The target is a tyrosine-type recombinase/integrase from Enterobacterales.

Target sequence (residues written without a prefix): MSDSENTFEMIAREWYTMKSVRWSSGYASDIMEAFRNDIFPYVGKRPIAEIKPLELLNVMRKMEKRGALEKMRKVRKRCSAVFRYAIATGRAEINPRGRLNQLAYHAQSTTLSFP

Starting antibody Fv (heavy chain H:, light chain L:, each numbered sequentially): VH: QVQLVQSGAEVKKPGASVKVSCKASGYNFTTSSINWVRQATGQGLEWMGWIIVIVGATGYAQKFQGRVTMTRNTSISTAYMELSSLRSEDTAVYYCARMSFKDYTFALDYWGQGTTVTVSS VL: QSVLTQPPSVSAAPGQKVTISCSGSSSNIGKGPVSWYQQLPGTAPKLLIYDNNKRPSGIPDRFSGSKSGTSATLGITGLQTGDEADYYCGTFDYSEGSTTVFGGGTKLTVL

Modelled complex:
């Protein structure tokens, strides 16, 4: 039935729609392309609340092995923003201390603005 | 059986405002954005903007910035589009259309029946 | 006005095949998913193709889509008189965020 609600891909695409209003065309397309090619195939259909940080880090390690270090750094930052968005909208919970720090480490504390 | 049902036709004078409603059923309204698209007689489709239902965030086409306001009421699964300072050029059929974040189509997969807005002196 | 360019009309006899082209740019068709919409006279548009080449449930396989570079194509085989409609391509245009843009429409006449 509705086992696909609040998946990583659903929330990432929602987040992208909201954020892309302020982005340049190259930046916007690069973000979605990276999600489609490098993240969604592995975790896109998973409920976001069930994804552990290590699972995403393992995906990113595969990118690093292919020599895509700069791409991996950008993807990690964007995945962290998606998780923070999910938390801010009540669709995921902060795991005390460890999980938030691993994924959101490079991003500043973020409060989403919405009506 | 996703359905979007819009409010009825409107006749307005120049300078007035119009507010069109779009009631959704058959799916979880909060898993989508509602987009508004208009079509003048004999013309093509013109995208006006979207509202992301769960958070209420909006993005408007530059042409309508400052004149359009999109809102929603999640408790009754209804989206609204209000266009102010109407001109004769705003005479068109106004559609609401769904983009589902859950279904991963990223296209306007279900459309309302349209609301004719006529602006005449 | 229309960022995406479509031929204004195409025609063919019942049973034949037509293609409808949609030309855009690197900021839209080149990067975004292409969708196609059918608008029968007096009705709202209906999604026909999404994500370049996928069909929603209920759309017969004689409708097909493809994308190459900054161009997309809708193909219709086994034409029927009920296919007489206006057809629009659509996609995201990233030059000003994630705005949606449409082609100007193509009127299909079936003999």
């Amino acid at each position: 039935m509705s086992d696909s609600e609040n998946t990583f891909e659903m929330i990432a695409r929602e987040w992208y729609t909201m954020k892309s209003v302020r982005w340049s065309s190259g930046y916007a397309s690069d973000i979605m392309e990276a999600f489609r090619n490098d993240i969604f195939p592995y975790v896109g259909k998973r409920p976001i609340a069930e994804i552990k940080p290590l699972e995403l880090l393992n995906v990113m390690r595969k990118m690093e092995k292919r020599g895509a270090l700069e791409k991996m750094r950008k993807v990690r930052k964007r995945c962290s923003a998606v998780f923070r968005y999910a938390i801010a909208t009540g669709r995921a919970e902060i795991n005390p201390r460890g999980r938030l720090n691993q994924l959101a480490y490079h991003a500043q504390s973020t409060t989403l603005s919405f009506p | 059986q996703v359905q979007l049902v819009q409010s009825g036709a409107e006749v307005k004078k120049p300078g007035a405002s119009v507010k069109v409603s779009c009631k959704a059923s058959g799916y979880n309204f909060t898993t989508s954005s509602i987009n508004w698209v208009r079509q003048a007689t004999g013309q093509g489709l013109e995208w006006m903007g979207w509202i992301i239902v769960i958070v209420g965030a909006t993005g408007y086409a530059q042409k309508f910035q400052g004149r359009v306001t999109m809102t929603r009421n999640t408790s009754i699964s209804t989206a609204y589009m209000e266009l102010s300072s109407l001109r004769s050029e705003d005479t068109a059929v106004y559609y609401c259309a769904r983009m589902s974040f859950k279904d991963y189509t990223f296209a306007l997969d279900y459309w309302g029946q349209g609301t004719t807005v006529t602006v005449s002196s | 006005q229309s960022v995406l360019t479509q031929p204004p009309s195409v025609s063919a006899a019942p049973g034949q095949k037509v293609t409808i082209s949609c030309s855009g740019s690197s900021s839209n068709i080149g990067k975004g998913p292409v969708s196609w919409y059918q608008q029968l006279p007096g009705t709202a548009p209906k999604l026909l193709i999404y994500d370049n080449n996928k069909r929603p449930s209920g759309i017969p396989d004689r409708f097909s889509g493809s994308k190459s570079g900054t161009s997309a194509t809708l193909g219709i085989t086994g034409l029927q008189t009920g296919d007489e409609a206006d057809y629009y391509c659509g996609t995201f245009d990233y030059s000003e965020g994630s705005t949606t843009v449409f082609g100007g429409g193509t009127k299909l006449t079936v003999l």

All structures and binding effects here are computed predictions, not experimental measurements.

## H:A57T with H:F101Y

Does pairing H:A57T with H:F101Y enhance binding? No, predicted binding falls sharply. In the starting design, H:A57 rests against target M18, and H:F101 against R13, E14 and T17. The candidate cannot be placed reliably on the target. Either added hydroxyl may crowd a close fit, but we cannot tell which. The start remains the running best.

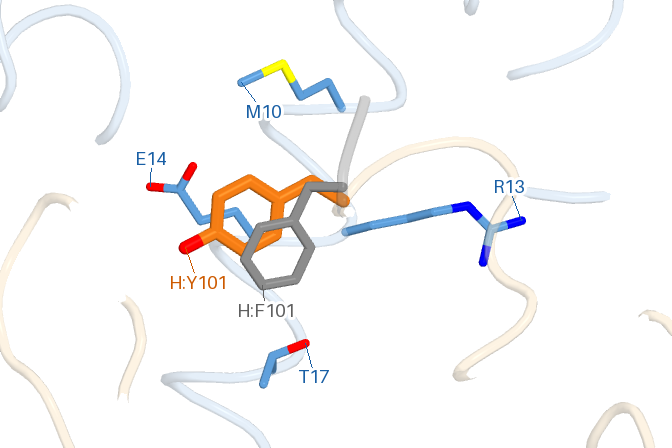
H:F101Y is overlaid on the earlier pose near M10, R13, E14 and T17, with the old side chain gray, the new one orange and target residues blue. In every panel, a dashed line is a polar contact in that particular model; some don't hold up in repeat predictions, and the text doesn't count them.

## H:K102S with L:K31L

Do H:K102S and L:K31L reduce affinity? Yes, modelled affinity drops greatly. H:K102 forms a salt bridge with E5, and L:K31 hydrogen-bonds to S29. Serine lacks the charge and leucine the side-chain donor, so either loss could explain why no dependable pose emerges.

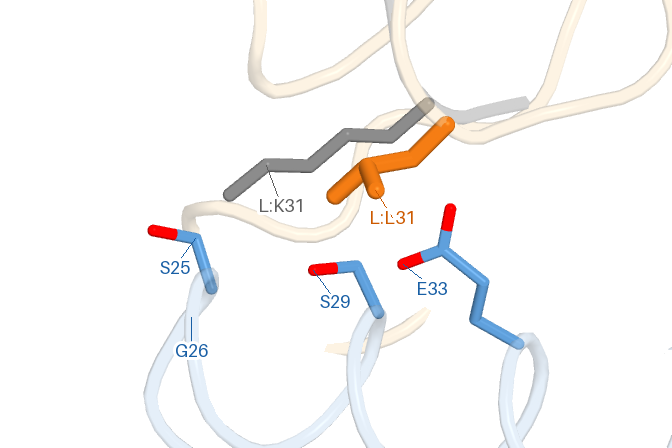
L:K31L is overlaid on the earlier pose beside S25, G26, S29 and E33.

## H:F101Y with H:Y104W

Would you expect H:F101Y with H:Y104W to help the antibody engage? No, the pair is predicted to hinder engagement. Tryptophan replaces a tyrosine that hydrogen-bonds to T7 and lies against E9, M10 and K45, and the new contacts are uncertain. Two losing candidates now share H:F101Y, though neither isolates it.

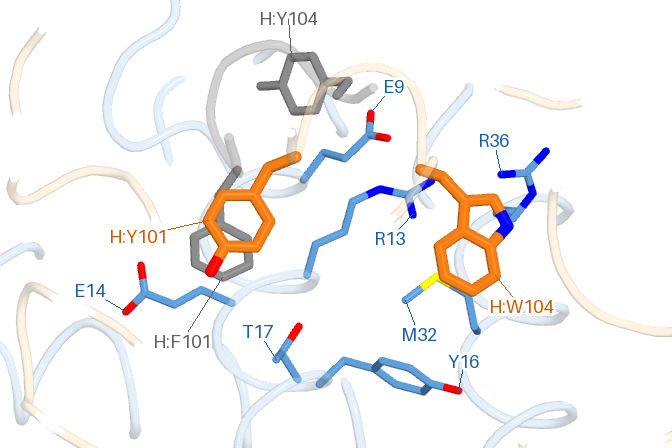
H:Y104W and H:F101Y are overlaid on the earlier pose near E9, R13, E14 and T17.

## H:Y104H with L:D51E

Where does H:Y104H with L:D51E belong: stronger, weaker or unchanged? Essentially unchanged, by prediction. Histidine gives up the T7 bond and only grazes E9 and R13, while neither L:D51 nor L:E51 holds a steady contact. Elsewhere, packing grows at E5 and M10 and contacts to S29 recede. The tyrosine seems dispensable, but neither mutation is kept.

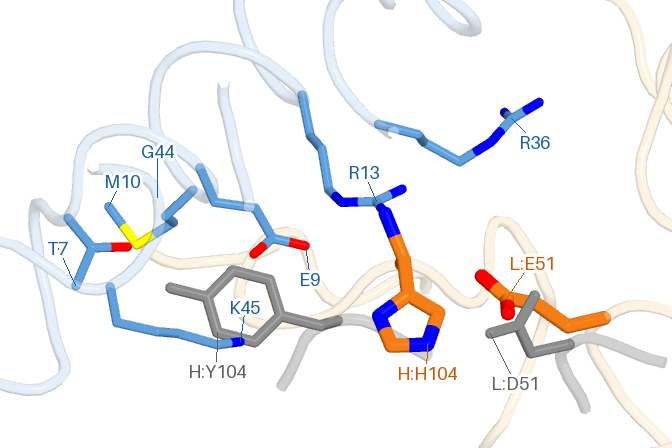
H:Y104H and L:D51E appear with T7, E9, M10, R13, R36 and K45.

## H:I54R with H:D103S

What do H:I54R and H:D103S do to binding strength? Computed strength increases. Isoleucine touches only R91, whereas arginine also packs against E14 and forms a salt bridge with it, despite lying near R91's positive charge. H:S103 brushes E9, R13 and K45, where aspartate has no lasting contact. We cannot divide the credit, and both mutations enter the running best.

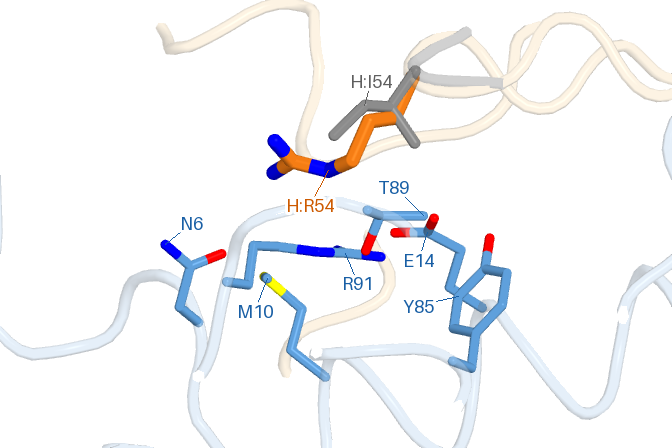
H:I54R appears with E14, Y85, T89 and R91.

## H:T105Y

Does H:T105Y enhance binding? Yes, predicted binding improves. Threonine hydrogen-bonds to R13; tyrosine gives up that bond but lies against both R13 and R36. The backbones of H:S100 and H:F101 now bond to R13, although H:F101 slips off T17. An aromatic ring suits arginine's long, flat-ended side chain and may help seat the loop. The mutation is carried forward.

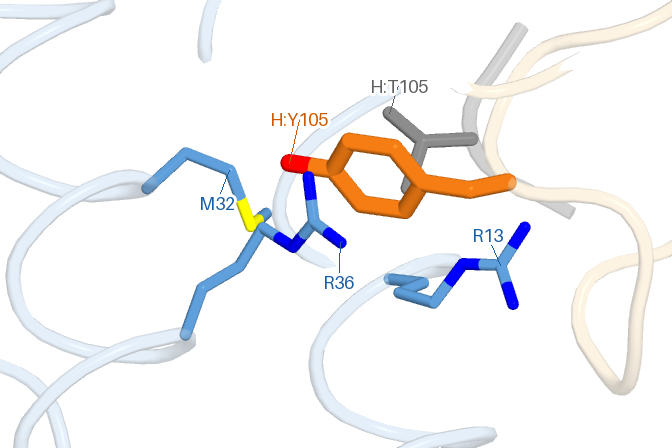
H:T105Y is shown beside R13, M32 and R36.

## H:S103E

Does H:S103E reduce affinity? No, modelled affinity stays about the same. Serine and glutamate both merely skim R13, and no salt bridge forms. A nearby opposite charge apparently offers little unless the two actually pair. Serine stays.

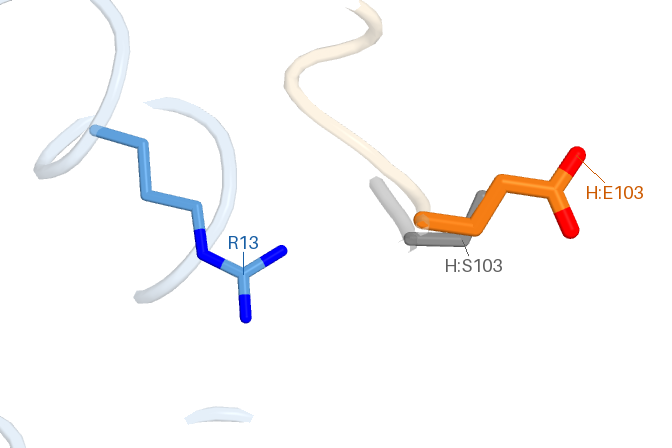
H:S103E is shown beside R13.

## L:S98V

Would you expect L:S98V to help engagement? Yes, it is predicted to help. Serine hydrogen-bonds to S20, while valine packs against S20 and bonds to it backbone to backbone. Nonpolar contact thus seems to be added while a hydrogen bond is retained. Elsewhere, H:F101 regains T17 and H:F106 meets R13, as H:Y105 leaves R13 and L:Y94 loses its packing against S25. Valine joins the running best.

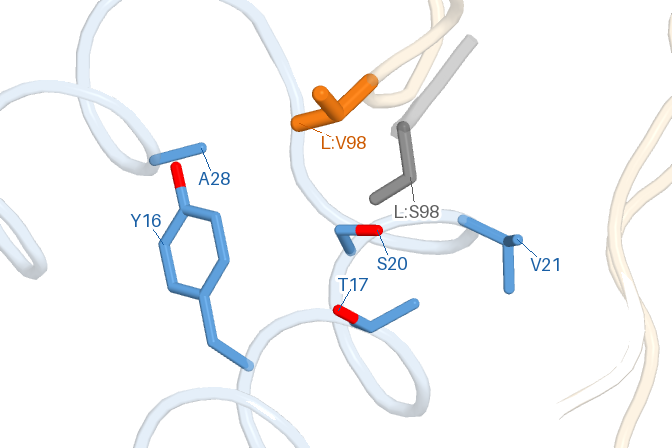
L:S98V appears with Y16, T17, S20, V21 and A28.

## H:S100R

Does H:S100R make a stronger binder, a weaker one, or no difference? A much weaker one, in the prediction. Serine's backbone bonds to R13, but arginine finds no stable partner. The H:F101 bond to R13, the H:K102 bridge to E5 and the H:Y105 contact with R36 also vanish. Its bulk or charge probably distorts CDR-H3, so a side chain can matter even where only the backbone makes contact.

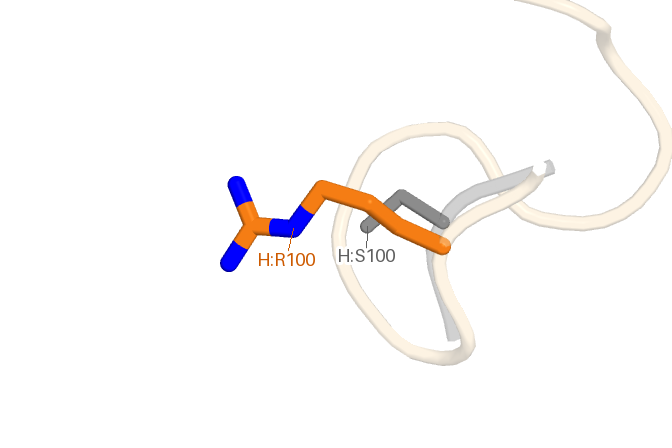
H:S100R is shown with no target residue close enough to draw.

## H:S103W with L:K31N

How do H:S103W and L:K31N affect binding strength? Predicted strength decreases. Tryptophan, for all its size, only grazes R13 as serine does. The shorter asparagine keeps S29 but loses lysine's contact with G26, and the H:K102 bridge to E5 breaks. Either mutation could be responsible.

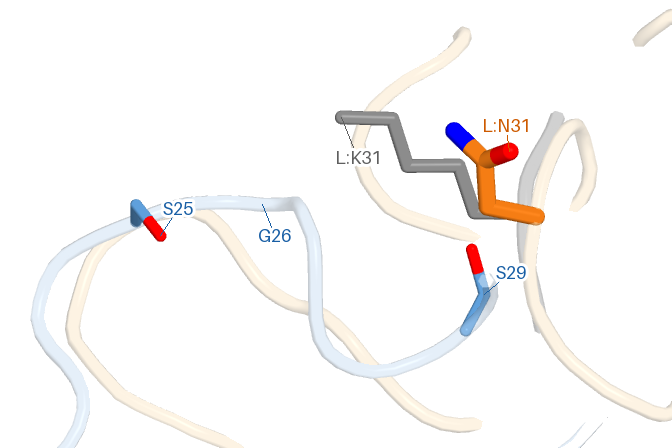
L:K31N appears with S25, G26 and S29.

## L:Y94W

Does L:Y94W enhance binding? No, it reduces computed binding. Tyrosine lies against A28 and S29 and shares a backbone hydrogen bond with S25. Tryptophan touches all three and bonds to Y16, yet the S25 backbone bond disappears, as does the one between L:V98 and S20. The larger ring may push CDR-L3 out of alignment.

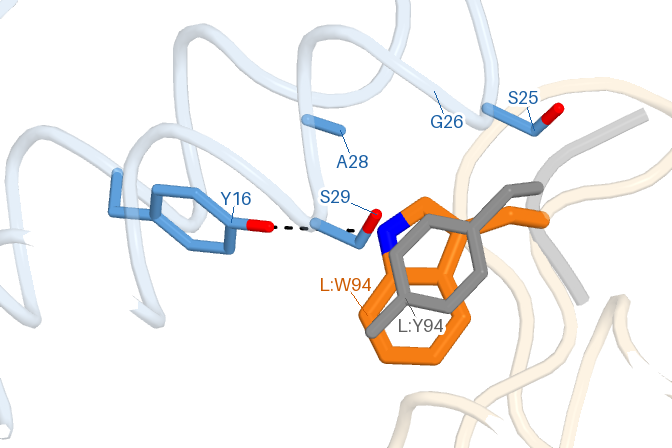
L:Y94W is shown among Y16, S25, A28 and S29.

## H:Y105A

Does H:Y105A reduce affinity? Yes, predicted affinity falls. In the running best, tyrosine rests on M32 and R36, and alanine reaches neither. Both backbone bonds to R13 and the bridge to E5 go too, which supports the idea that the ring steadies the whole loop.

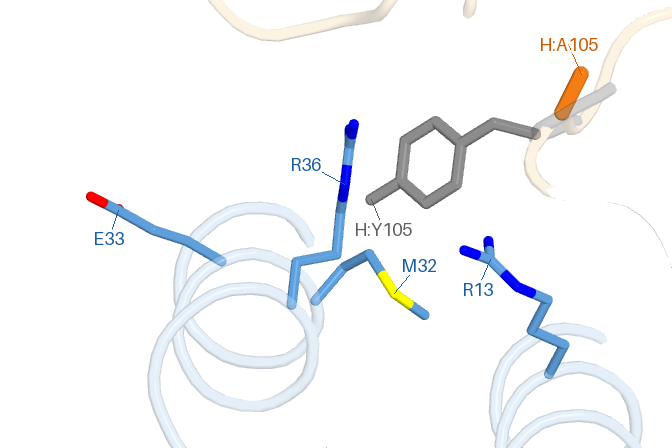
H:Y105A appears with R13, M32, E33 and R36.

## L:K54Y

Would you expect L:K54Y to help engagement? No, modelled engagement seems unaffected. Lysine sits near the like-charged R36, and tyrosine removes that charge without making a lasting contact. Perhaps the repulsion is weak or screened by water. Lysine stays.

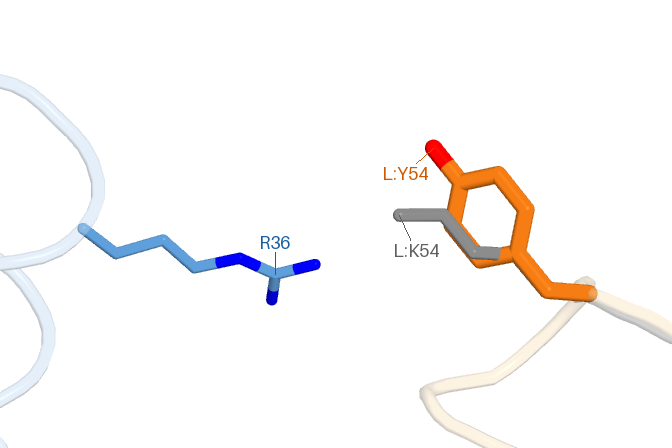
L:K54Y is shown beside R36.

## H:R54L

Which bin takes H:R54L: stronger, weaker or no change? No appreciable change is predicted. Leucine keeps the packing against R91 while shedding both the E14 contacts and the repulsion from R91. These effects may cancel, so we should hesitate to credit the earlier gain to the salt bridge. Arginine stays.

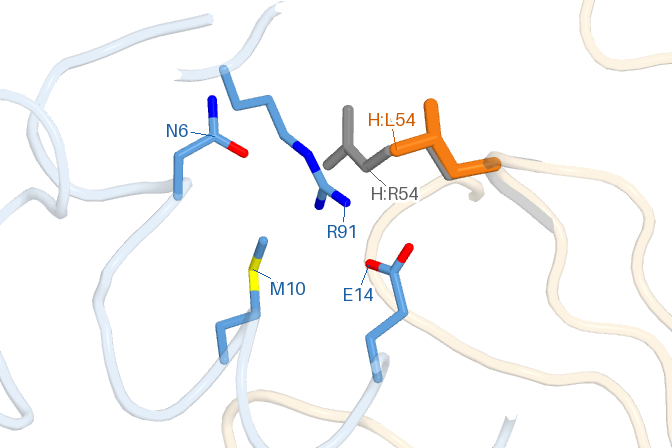
H:R54L appears with N6, M10, E14 and R91.

## H:F101N

What is the impact of H:F101N on binding strength? Computed strength decreases steeply. Phenylalanine spans M10, R13, E14 and T17, with its backbone bonded to R13. Asparagine retains only M10, and the E5 bridge is lost, although H:V55 gains contact with Y85. A small polar amide apparently cannot cover this helix face as the ring does.

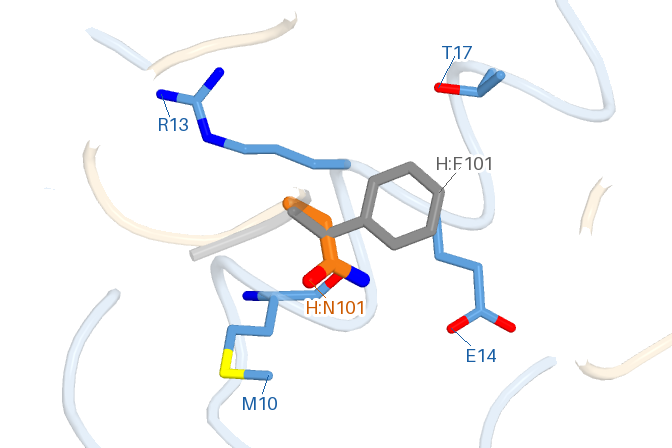
H:F101N is shown against M10, R13, E14 and T17.

## H:F101P

Does H:F101P enhance binding? No, predicted binding is far weaker. Proline removes the ring that covers the helix, restricts the backbone and lacks an amide hydrogen. Any of these could disturb the fit around R13, but there is no trustworthy pose to tell us which.

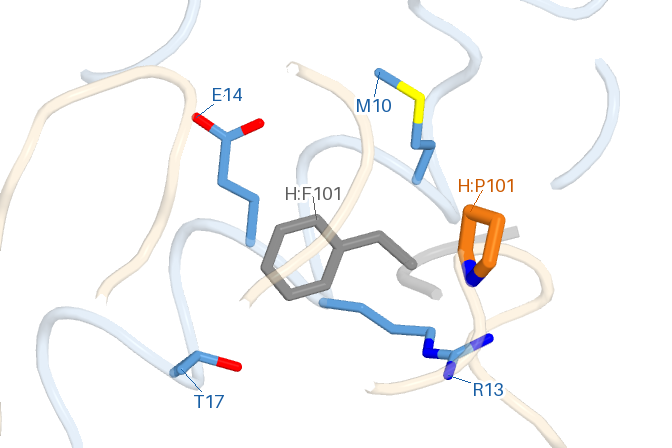
H:F101P is overlaid on the earlier pose near M10, R13, E14 and T17.

## H:S100P with H:F101L

Do H:S100P and H:F101L reduce affinity? Yes, modelled affinity falls a long way. Both residues whose backbones hold R13 change at once, and the candidate's placement becomes uncertain. Proline may bend the loop, or leucine may be a poor substitute for a flat ring; the pair cannot separate these explanations.

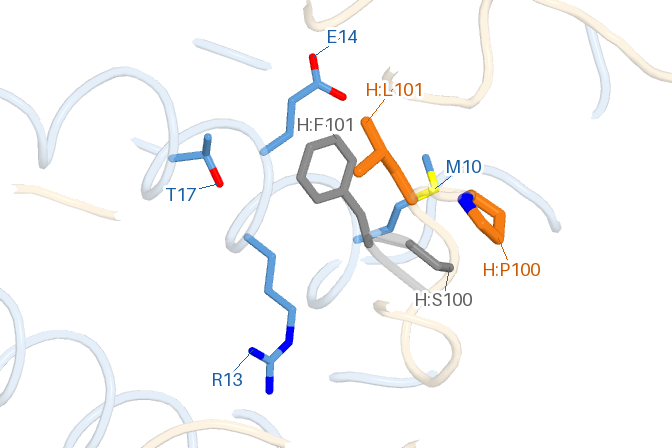
H:F101L and H:S100P appear with M10, R13, E14 and T17.

## What the target wants

The best design overall carries H:I54R, H:D103S, H:T105Y and L:S98V. It is predicted to bind far better than the start, with moderate confidence in the modelled interface.

Its sequence: VH: QVQLVQSGAEVKKPGASVKVSCKASGYNFTTSSINWVRQATGQGLEWMGWIIVRVGATGYAQKFQGRVTMTRNTSISTAYMELSSLRSEDTAVYYCARMSFKSYYFALDYWGQGTTVTVSS VL: QSVLTQPPSVSAAPGQKVTISCSGSSSNIGKGPVSWYQQLPGTAPKLLIYDNNKRPSGIPDRFSGSKSGTSATLGITGLQTGDEADYYCGTFDYSEGVTTVFGGGTKLTVL

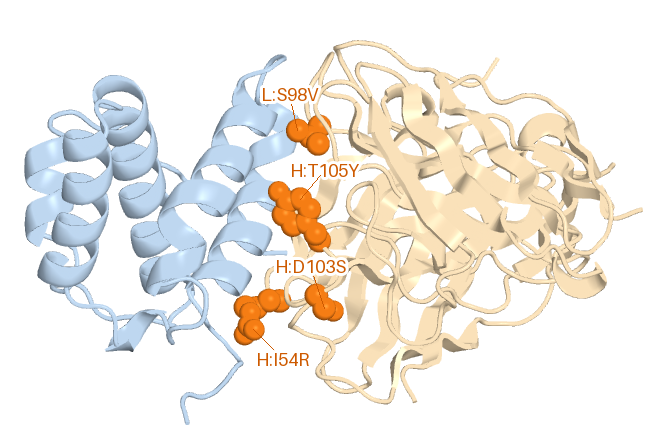
The final complex shows the target in pale blue, the binder in pale orange and the side chains changed from the start as orange spheres.

So what do the predictions favor? Above all, they favor a CDR-H3 that presents the nonpolar ring of H:F101 to the helix from M10 to T17, and the aromatic H:Y105 to M32 and R36. A small H:S100 accompanies the backbone bonds to R13, and a positive H:K102 pairs with E5. In CDR-L3, they favor L:Y94 and a compact, nonpolar L:V98, with backbone bonds to S25 and S20. H:W50, H:I52 and H:F106 add hydrophobic packing, though no candidate tests them.

There is more freedom at H:R54, which tolerates leucine, at H:S103, which tolerates glutamate, and at L:K54, which tolerates tyrosine. The predictions argue against replacing H:F101, putting arginine at H:S100, trimming H:Y105 to alanine or enlarging L:Y94. On this target, they favor added packing that leaves the backbone hydrogen bonds intact.